# Side-chain changes in a minibinder against a ferredoxin-like protein

The target was the ferredoxin-like protein of *Rhizobium leguminosarum*.

Target sequence: MKATTIERIEDKLYQNRYLVDTRRPHITVRPHRSPSPSLLALTQICPAKCYEVNEIGQVAIVSDGCLECGTCRVLAEASGDIKWNYPRGGFGVLFKFG

Starting minibinder: MNPFARYIQKLYDMAKEGKLSKKEQKKLEKEGKKDVRKEIKKEIKEIEDMGEEGKSEGGLESLAHLKRMLKMFKDWFDDKDHMKIVFKIIKALA

This is the structural model for those sequences.
Amino acid sequence: MKATTIERIEDKLYQNRYLVDTRRPHITVRPHRSPSPSLLALTQICPAKCYEVNEIGQVAIVSDGCLECGTCRVLAEASGDIKWNYPRGGFGVLFKFG
Amino acid sequence: MNPFARYIQKLYDMAKEGKLSKKEQKKLEKEGKKDVRKEIKKEIKEIEDMGEEGKSEGGLESLAHLKRMLKMFKDWFDDKDHMKIVFKIIKALA
């Protein structure tokens, strides 16, 4: 058998689902005492509402529902307010939503 | 680039250039909503076109997720008070 199991459509769909639902956080928020305007913006703009202000006034991420859309990279990656870890490039490249 | 991120990027770039008016925001909002919906429907169709493999556990779960996203993005764009907040935030960041 020369075809790889990981290249089957079924396997790609399964991997895509697990990226969205069960993965370790692929995005980390820079430690801060007071959130930057860019971090505060993510609490309003993230379509999956992954970013929230916690009880001590810091922005935290809960990435369980993350769509991997890249919006927070647009607004907050260059400043270093978030770090996007993408250990497997295939997940984000295969489908733009999920 | 994901079409939602592209929409946000366009707003941000126009705001940085001092060219983001309410009129331009409404144009980009309409285009962004359309582009996001089109991409999600395209991905749904791609799974549906896989035949039996699209009916696997993974395929069915992906379809359910994509359909939830259609509603989520519709609600995101249709909340006009929220869209005013988004406009103000993007302009302030620029």

Every structure and every verdict on binding here came from computation, not from experiment.

## p.Asn2Gly, p.Met50Lys and p.Gly58Glu

The first mutant combined p.Asn2Gly, p.Met50Lys and p.Gly58Glu, and it ranked level with the starting design, which remained our baseline. In the binder's opening loop, Asn2 had rested against target Cys69 and Phe97, whereas glycine made a backbone hydrogen bond with Phe97. In helix 2, Lys50 gave up methionine's contacts with target Ile9 and Leu13, while position 58 still had no steady partner. The pose shifted, and gains may have offset losses.

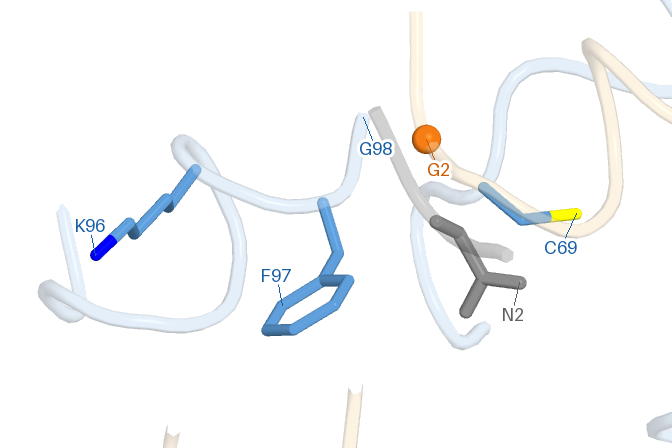
The p.Asn2Gly change near target Cys69 and Phe97, with the old side chain gray, the new one orange and target residues blue. Only one of the repeated predictions is pictured each time, with dashes for its possible hydrogen bonds; only those that persist from model to model count as bonds in the text.

## p.Asn2Asp, p.Gln9Lys and p.Ile40Phe

Together, p.Asn2Asp, p.Gln9Lys and p.Ile40Phe ranked lower than the baseline. Binder Asp2 kept target Cys69 but lost Phe97, while Lys9 and Phe40 retained their predecessors' target partners, Val74 and Phe97. Binder Pro3 and Glu39 also left Phe97, so poorer coverage of that ring may have contributed.

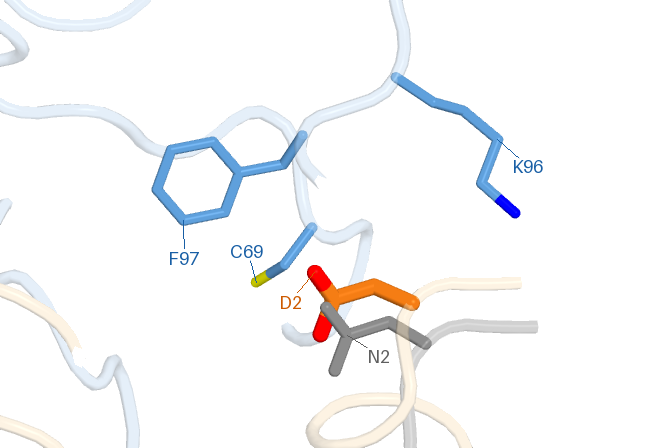
The p.Asn2Asp change beside target Cys69, Lys96 and Phe97.

## p.Tyr12Leu, p.Val36Ala and p.Met72Val

The mutant with p.Tyr12Leu, p.Val36Ala and p.Met72Val outperformed the baseline in silico and replaced it. All three side chains became smaller. Binder Leu12 lost tyrosine's contact with target Leu75 and only grazed Val74, and Ala36 gave up a faint touch on target Phe97.

In helix 3, Val72 still met target Pro47 and Leu67, and nearby binder His65 and Arg68 gained hydrogen bonds to the backbone of target Leu67 and Gly65, respectively. Perhaps the compact valine let this helix settle closer, but no change was tested alone.

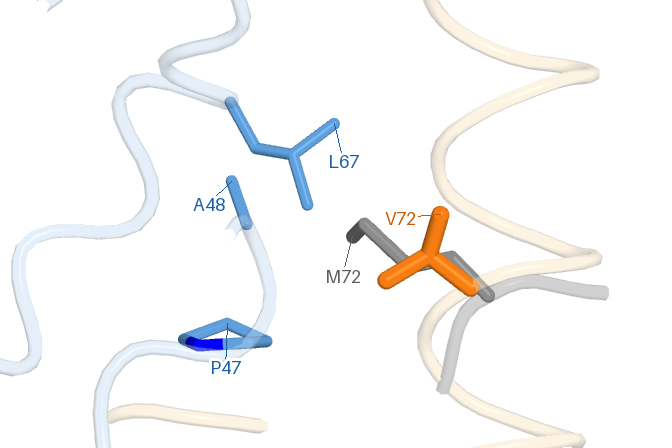
The p.Met72Val change with target Pro47, Ala48 and Leu67.

## p.Ile8Met

On its own, p.Ile8Met ranked worse than the new baseline. Ile8, in the binder's first helix, had nestled among target Ile45, Thr71 and Leu75. Methionine kept these and reached Val74 too, but the pose moved. The stiffer, branched isoleucine may simply have fitted this patch better.

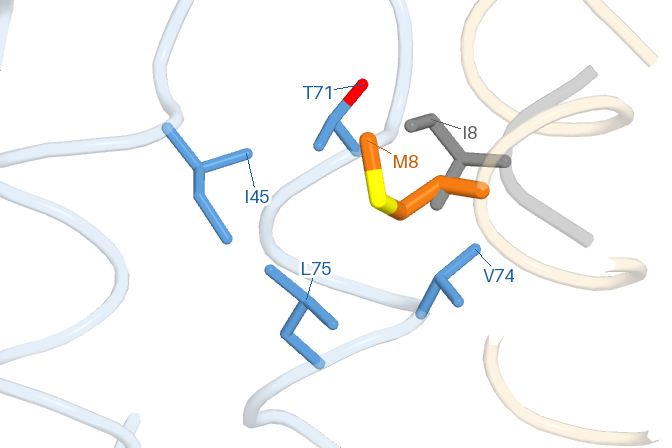
The p.Ile8Met change among target Ile45, Thr71, Val74 and Leu75.

## p.Ser62Glu

With p.Ser62Glu, the design ranked higher, and the change was carried forward. Ser62, in binder helix 3, had only brushed target Val20. The longer, negatively charged glutamate formed a salt bridge with target Arg23, and the pose shifted, bringing binder Phe73 against target Leu67. Either the charge pairing or the reseating could have helped.

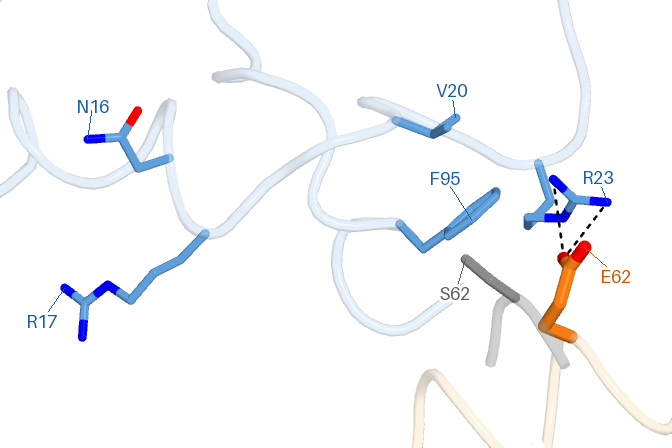
The p.Ser62Glu change near target Val20 and Arg23.

## p.Phe4Met

Next came p.Phe4Met, which ranked better and became the baseline. In binder helix 1, phenylalanine had touched target Pro47 and Thr71, and methionine kept only Pro47. Elsewhere, binder Phe73 gained target Cys69, and binder Ile89 took over from Trp76 and Ile90 in pressing against target Ile45. A flexible chain in place of a rigid ring may have let its neighbours fit better.

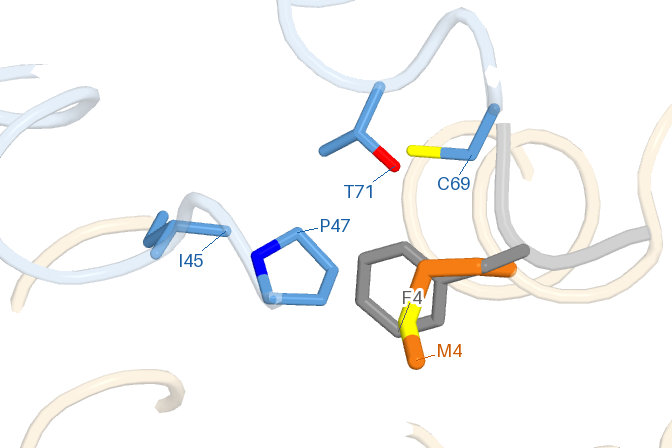
The p.Phe4Met change beside target Pro47, Cys69 and Thr71.

## p.Glu61Trp

The p.Glu61Trp change left the ranking about where it was, so it was not kept. Glu61, in binder helix 3, had lacked a lasting partner, and tryptophan found target Leu19. Binder Glu46 also gained a salt bridge with target Lys96. Notice that extra contacts brought no clear predicted benefit.

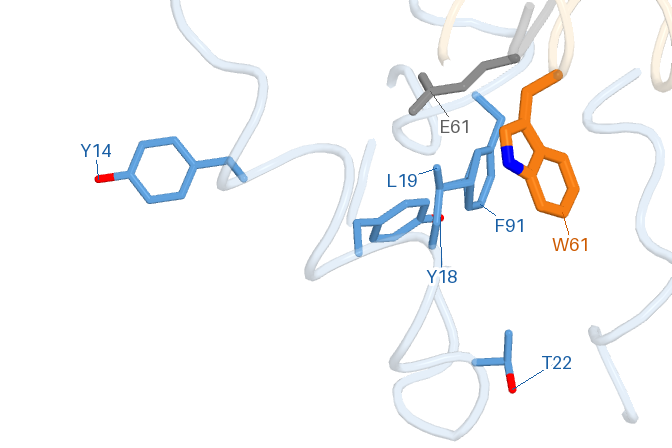
The p.Glu61Trp change near target Tyr18, Leu19 and Thr22.

## p.Glu62Tyr

A mutant carrying p.Glu62Tyr roughly tied with the baseline, which stayed in place. In the baseline's model, binder Glu62 now lay against target Phe97, so its earlier salt bridge was not a fixed feature. Tyrosine instead met target Lys12, Leu13 and Asn16, hydrogen bonding to the last. A ring with a polar tip apparently made an even trade.

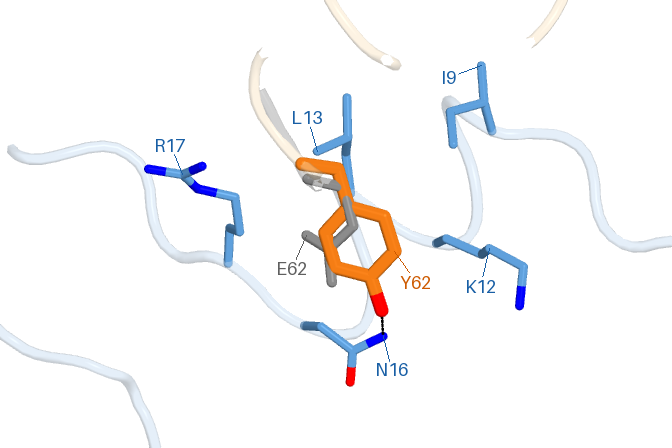
The p.Glu62Tyr change with target Lys12, Leu13 and Asn16, the old binder laid onto the new pose.

## p.Asn2Met, p.Gln9Leu and p.Gly59Leu

The combination of p.Asn2Met, p.Gln9Leu and p.Gly59Leu underperformed in silico. Binder Met2 added target Phe97 to Cys69, Leu9 stayed on target Val74, and Leu59 reached target Leu13 where glycine had skimmed Phe97. However, binder Ile8 lost target Ile45, and binder His65 lost its hydrogen bond. The added hydrophobic surface may have come at the expense of better contacts.

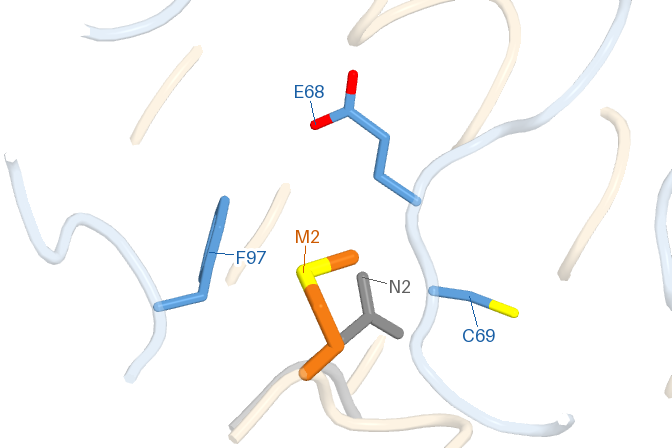
The p.Asn2Met change near target Cys69 and Phe97, the old binder overlaid on the new pose.

## p.Glu62Met

Taken alone, p.Glu62Met ranked lower. Binder residue 62 left target Phe97 for Asn16 and Val93, with a backbone hydrogen bond to Asn16. Those contacts do not explain the drop by themselves. Since uncharged tyrosine had been tolerated, a polar end may have mattered more here than charge.

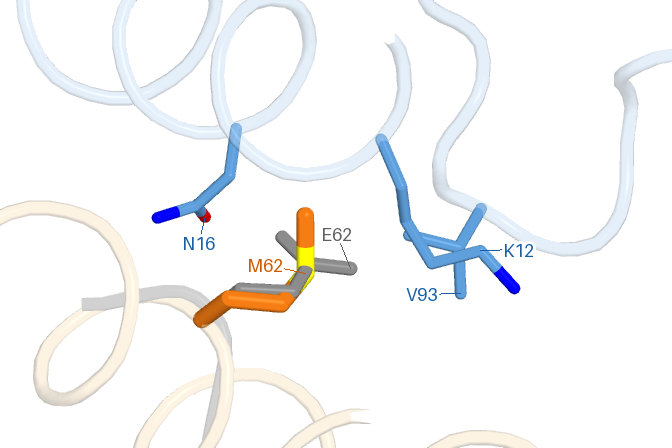
The p.Glu62Met change by target Asn16 and Val93, the old binder superimposed on the new pose.

## p.Ala5Ile, p.Leu12Lys and p.Glu62Leu

With p.Ala5Ile, p.Leu12Lys and p.Glu62Leu, the design ranked far worse. Binder Ile5 added target Val74 to alanine's contact with Gly70. Binder Leu12 had by now settled on target Leu75, and lysine exchanged that for a hydrogen bond to the Val74 backbone. Binder residue 62 moved from target Phe97 to Lys12, Leu13 and Leu19.

The pose shifted, separating binder Met4 from target Pro47 and binder Ile8 from target Ile45, and breaking the hydrogen bond of binder His65. That broad disruption probably mattered, though no single change can be blamed.

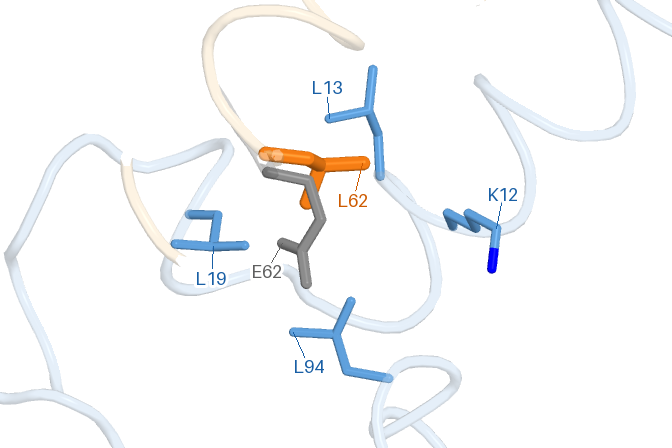
The p.Glu62Leu change among target Lys12, Leu13 and Leu19, the old binder laid onto the new pose.

## p.His65Asp

The p.His65Asp mutant ranked slightly lower. In binder helix 3, histidine had lain against target Leu67 and Glu68 and hydrogen bonded to the Leu67 backbone. Aspartate swapped all this for a salt bridge with target Arg23, which may have partly compensated.

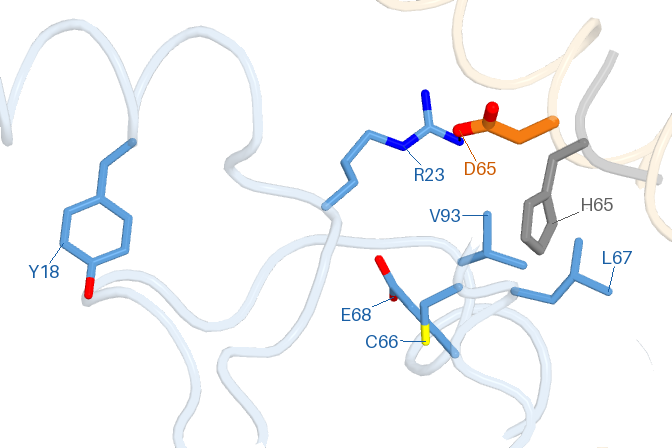
The p.His65Asp change with target Arg23, Leu67 and Glu68.

## p.Gly58Thr, p.Glu61Ile and p.Phe73Val

Three changes in helix 3, p.Gly58Thr, p.Glu61Ile and p.Phe73Val, together underperformed in silico. Binder residue 58 went from grazing target Phe97 to contacting Leu19, and the previously free residue 61 just reached target Arg23. Binder Phe73 had spanned target Pro47, Leu67 and Cys69, whereas valine held none of them, and the pose shifted. Losing that ring is a plausible cause, although it was not isolated.

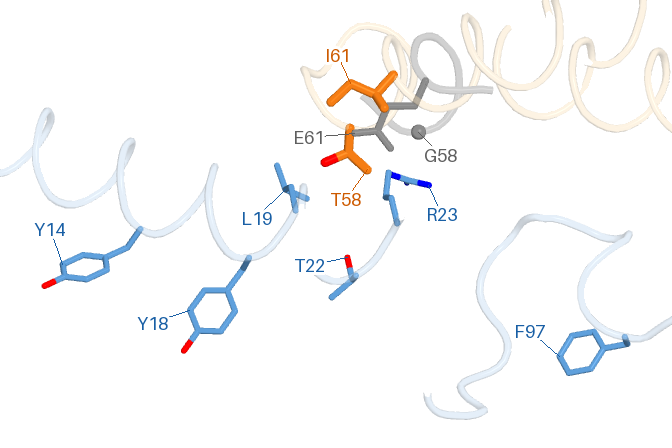
The p.Glu61Ile and p.Gly58Thr changes near target Leu19, Arg23 and Phe97.

## p.Asn2Ile, p.Glu62Leu and p.Arg68Val

The mutant bearing p.Asn2Ile, p.Glu62Leu and p.Arg68Val ranked far lower. Binder Ile2 added target Phe91 and Phe95 to Cys69, and residue 62 left target Phe97 for Leu13 and Leu94. Binder Arg68 had lain along target Gly65 and Leu67, hydrogen bonding to the Gly65 backbone. Valine's side chain cannot make that bond, and it scarcely reached Leu67. In the shifted pose, binder His65 and Phe73 also lost interactions with Leu67, suggesting a loosened hold on this target loop.

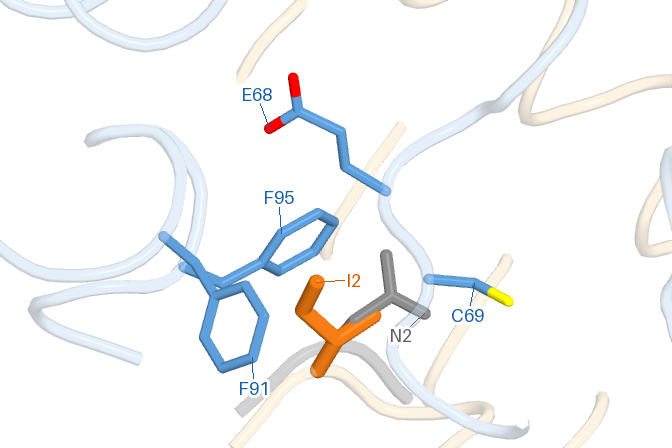
The p.Asn2Ile change beside target Cys69, Phe91 and Phe95, the old binder overlaid on the new pose.

## p.Gln9Leu, p.Leu12Phe and p.Glu62Asn

Combining p.Gln9Leu, p.Leu12Phe and p.Glu62Asn made the design rank worse. Binder Leu9 kept target Val74, but Phe12 lost leucine's contact with target Leu75 and merely brushed Val74. Binder Asn62 left target Phe97 for Arg17 and Tyr18, hydrogen bonding to the backbone of Asn16 and Tyr18. A polar residue at 62 was therefore not enough in this company.

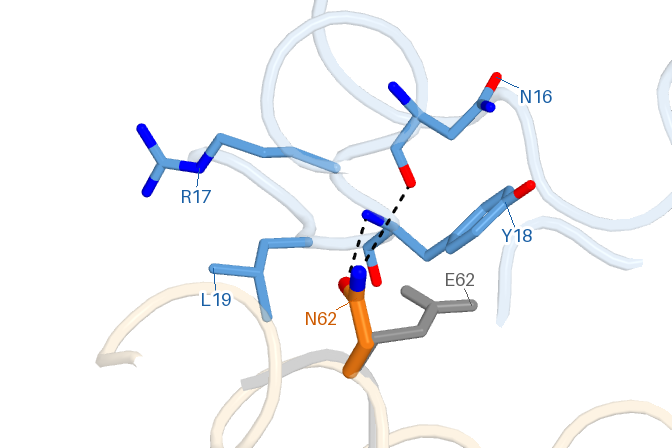
The p.Glu62Asn change with target Asn16, Arg17 and Tyr18, the old binder superimposed on the new pose.

## p.Ala5Tyr

After p.Ala5Tyr, the ranking was essentially unchanged, and alanine stayed. In binder helix 1, tyrosine kept alanine's contact with target Gly70 and added Val74, while binder Ile8 traded target Ile45 for Val74. There seemed to be room for a ring here, but little reward.

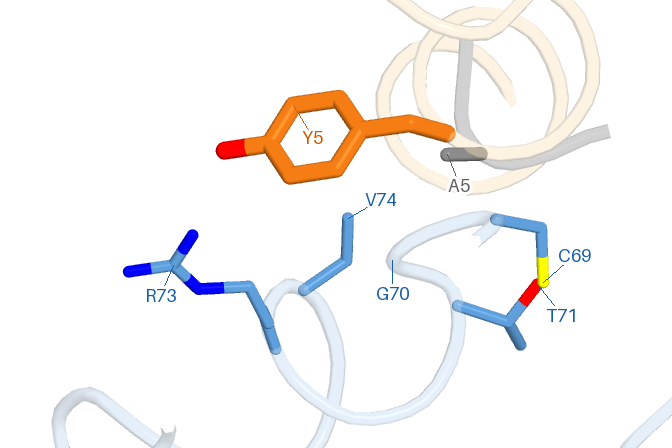
The p.Ala5Tyr change near target Gly70 and Val74.

## p.Gln9Phe

The single change p.Gln9Phe underperformed the baseline in silico. Both side chains reached from helix 1 to target Val74, but binder Ile8 now lost target Ile45, and binder His82 lost its hydrogen bond to the backbone of target Gln44. The cost may thus have been indirect, since the local partner stayed the same.

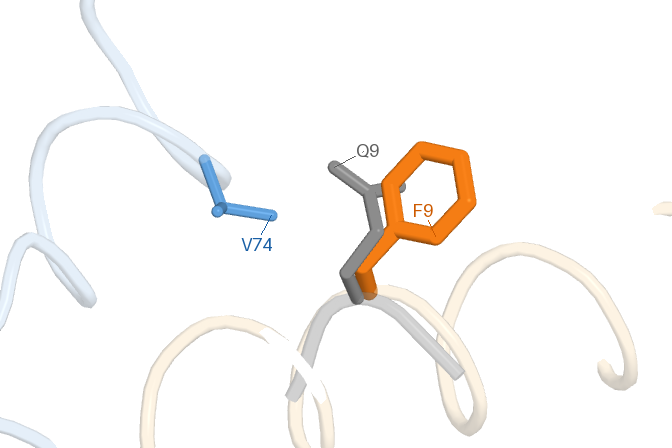
The p.Gln9Phe change beside target Val74.

## p.Ala36Val, p.Glu61Arg and p.Glu62Met

Made together, p.Ala36Val, p.Glu61Arg and p.Glu62Met ranked lower. Binder residue 36 had no steady partner either way. Binder Arg61 gained target Val20 and a salt bridge with Asp21, while residue 62 moved from target Phe97 to Asn16 and Leu94. The pose shifted, drawing binder Ile8 off target Ile45 and Thr71. Met62 had already ranked lower alone, and its companions did not rescue it.

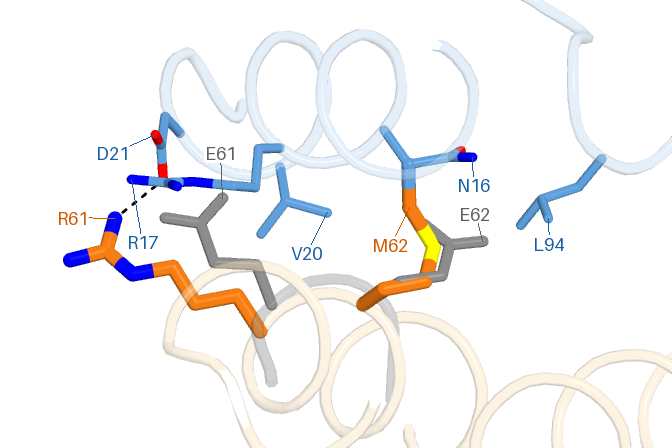
The p.Glu61Arg and p.Glu62Met changes near target Asn16, Asp21 and Leu94, the old binder laid onto the new pose.

## The design with p.Phe4Met, p.Tyr12Leu, p.Val36Ala, p.Ser62Glu and p.Met72Val

The best design overall carried these five changes. It ranked far higher than the start, and its interface was predicted with confidence.

Final sequence: MNPMARYIQKLLDMAKEGKLSKKEQKKLEKEGKKDARKEIKKEIKEIEDMGEEGKSEGGLEELAHLKRMLKVFKDWFDDKDHMKIVFKIIKALA

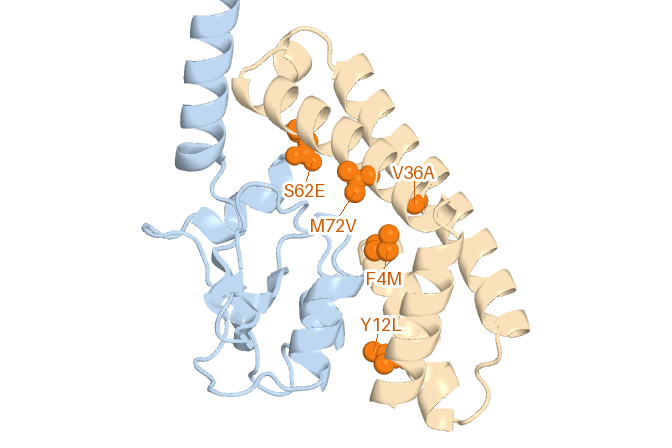
The whole final complex, with the target pale blue, the binder pale orange and side chains that differ from the start as orange spheres.

So what did this target want? The predictions favored a binder whose helix 3 covered the target loops around Pro47 and Leu67. That meant hydrophobic side chains at binder Met69, Val72, Phe73 and Trp76, alongside hydrogen bonds to the target backbone from binder His65, Arg68, Trp76 and, in helix 4, His82.

In helix 1, they favored flexible Met4 against target Pro47, branched Ile8 among target Ile45, Thr71 and Leu75, and polar Gln9 beside target Val74, with binder Leu12 also covering Leu75. Binder Ile89 and Leu93 supplied aliphatic contacts along the target helix running from Pro37 to Ile45. At binder position 62, glutamate or tyrosine, both long with a polar end, fared best, although their modelled partners varied.

The predictions disfavored methionine at binder positions 8 and 62, phenylalanine at 9 and, slightly, aspartate at 65. Leucine at 62 and valine at 68 or 73 also looked worth avoiding, though they appeared only in combinations. Above all, the models favored keeping the binder seated around target Pro47 and Leu67 over collecting extra contacts elsewhere.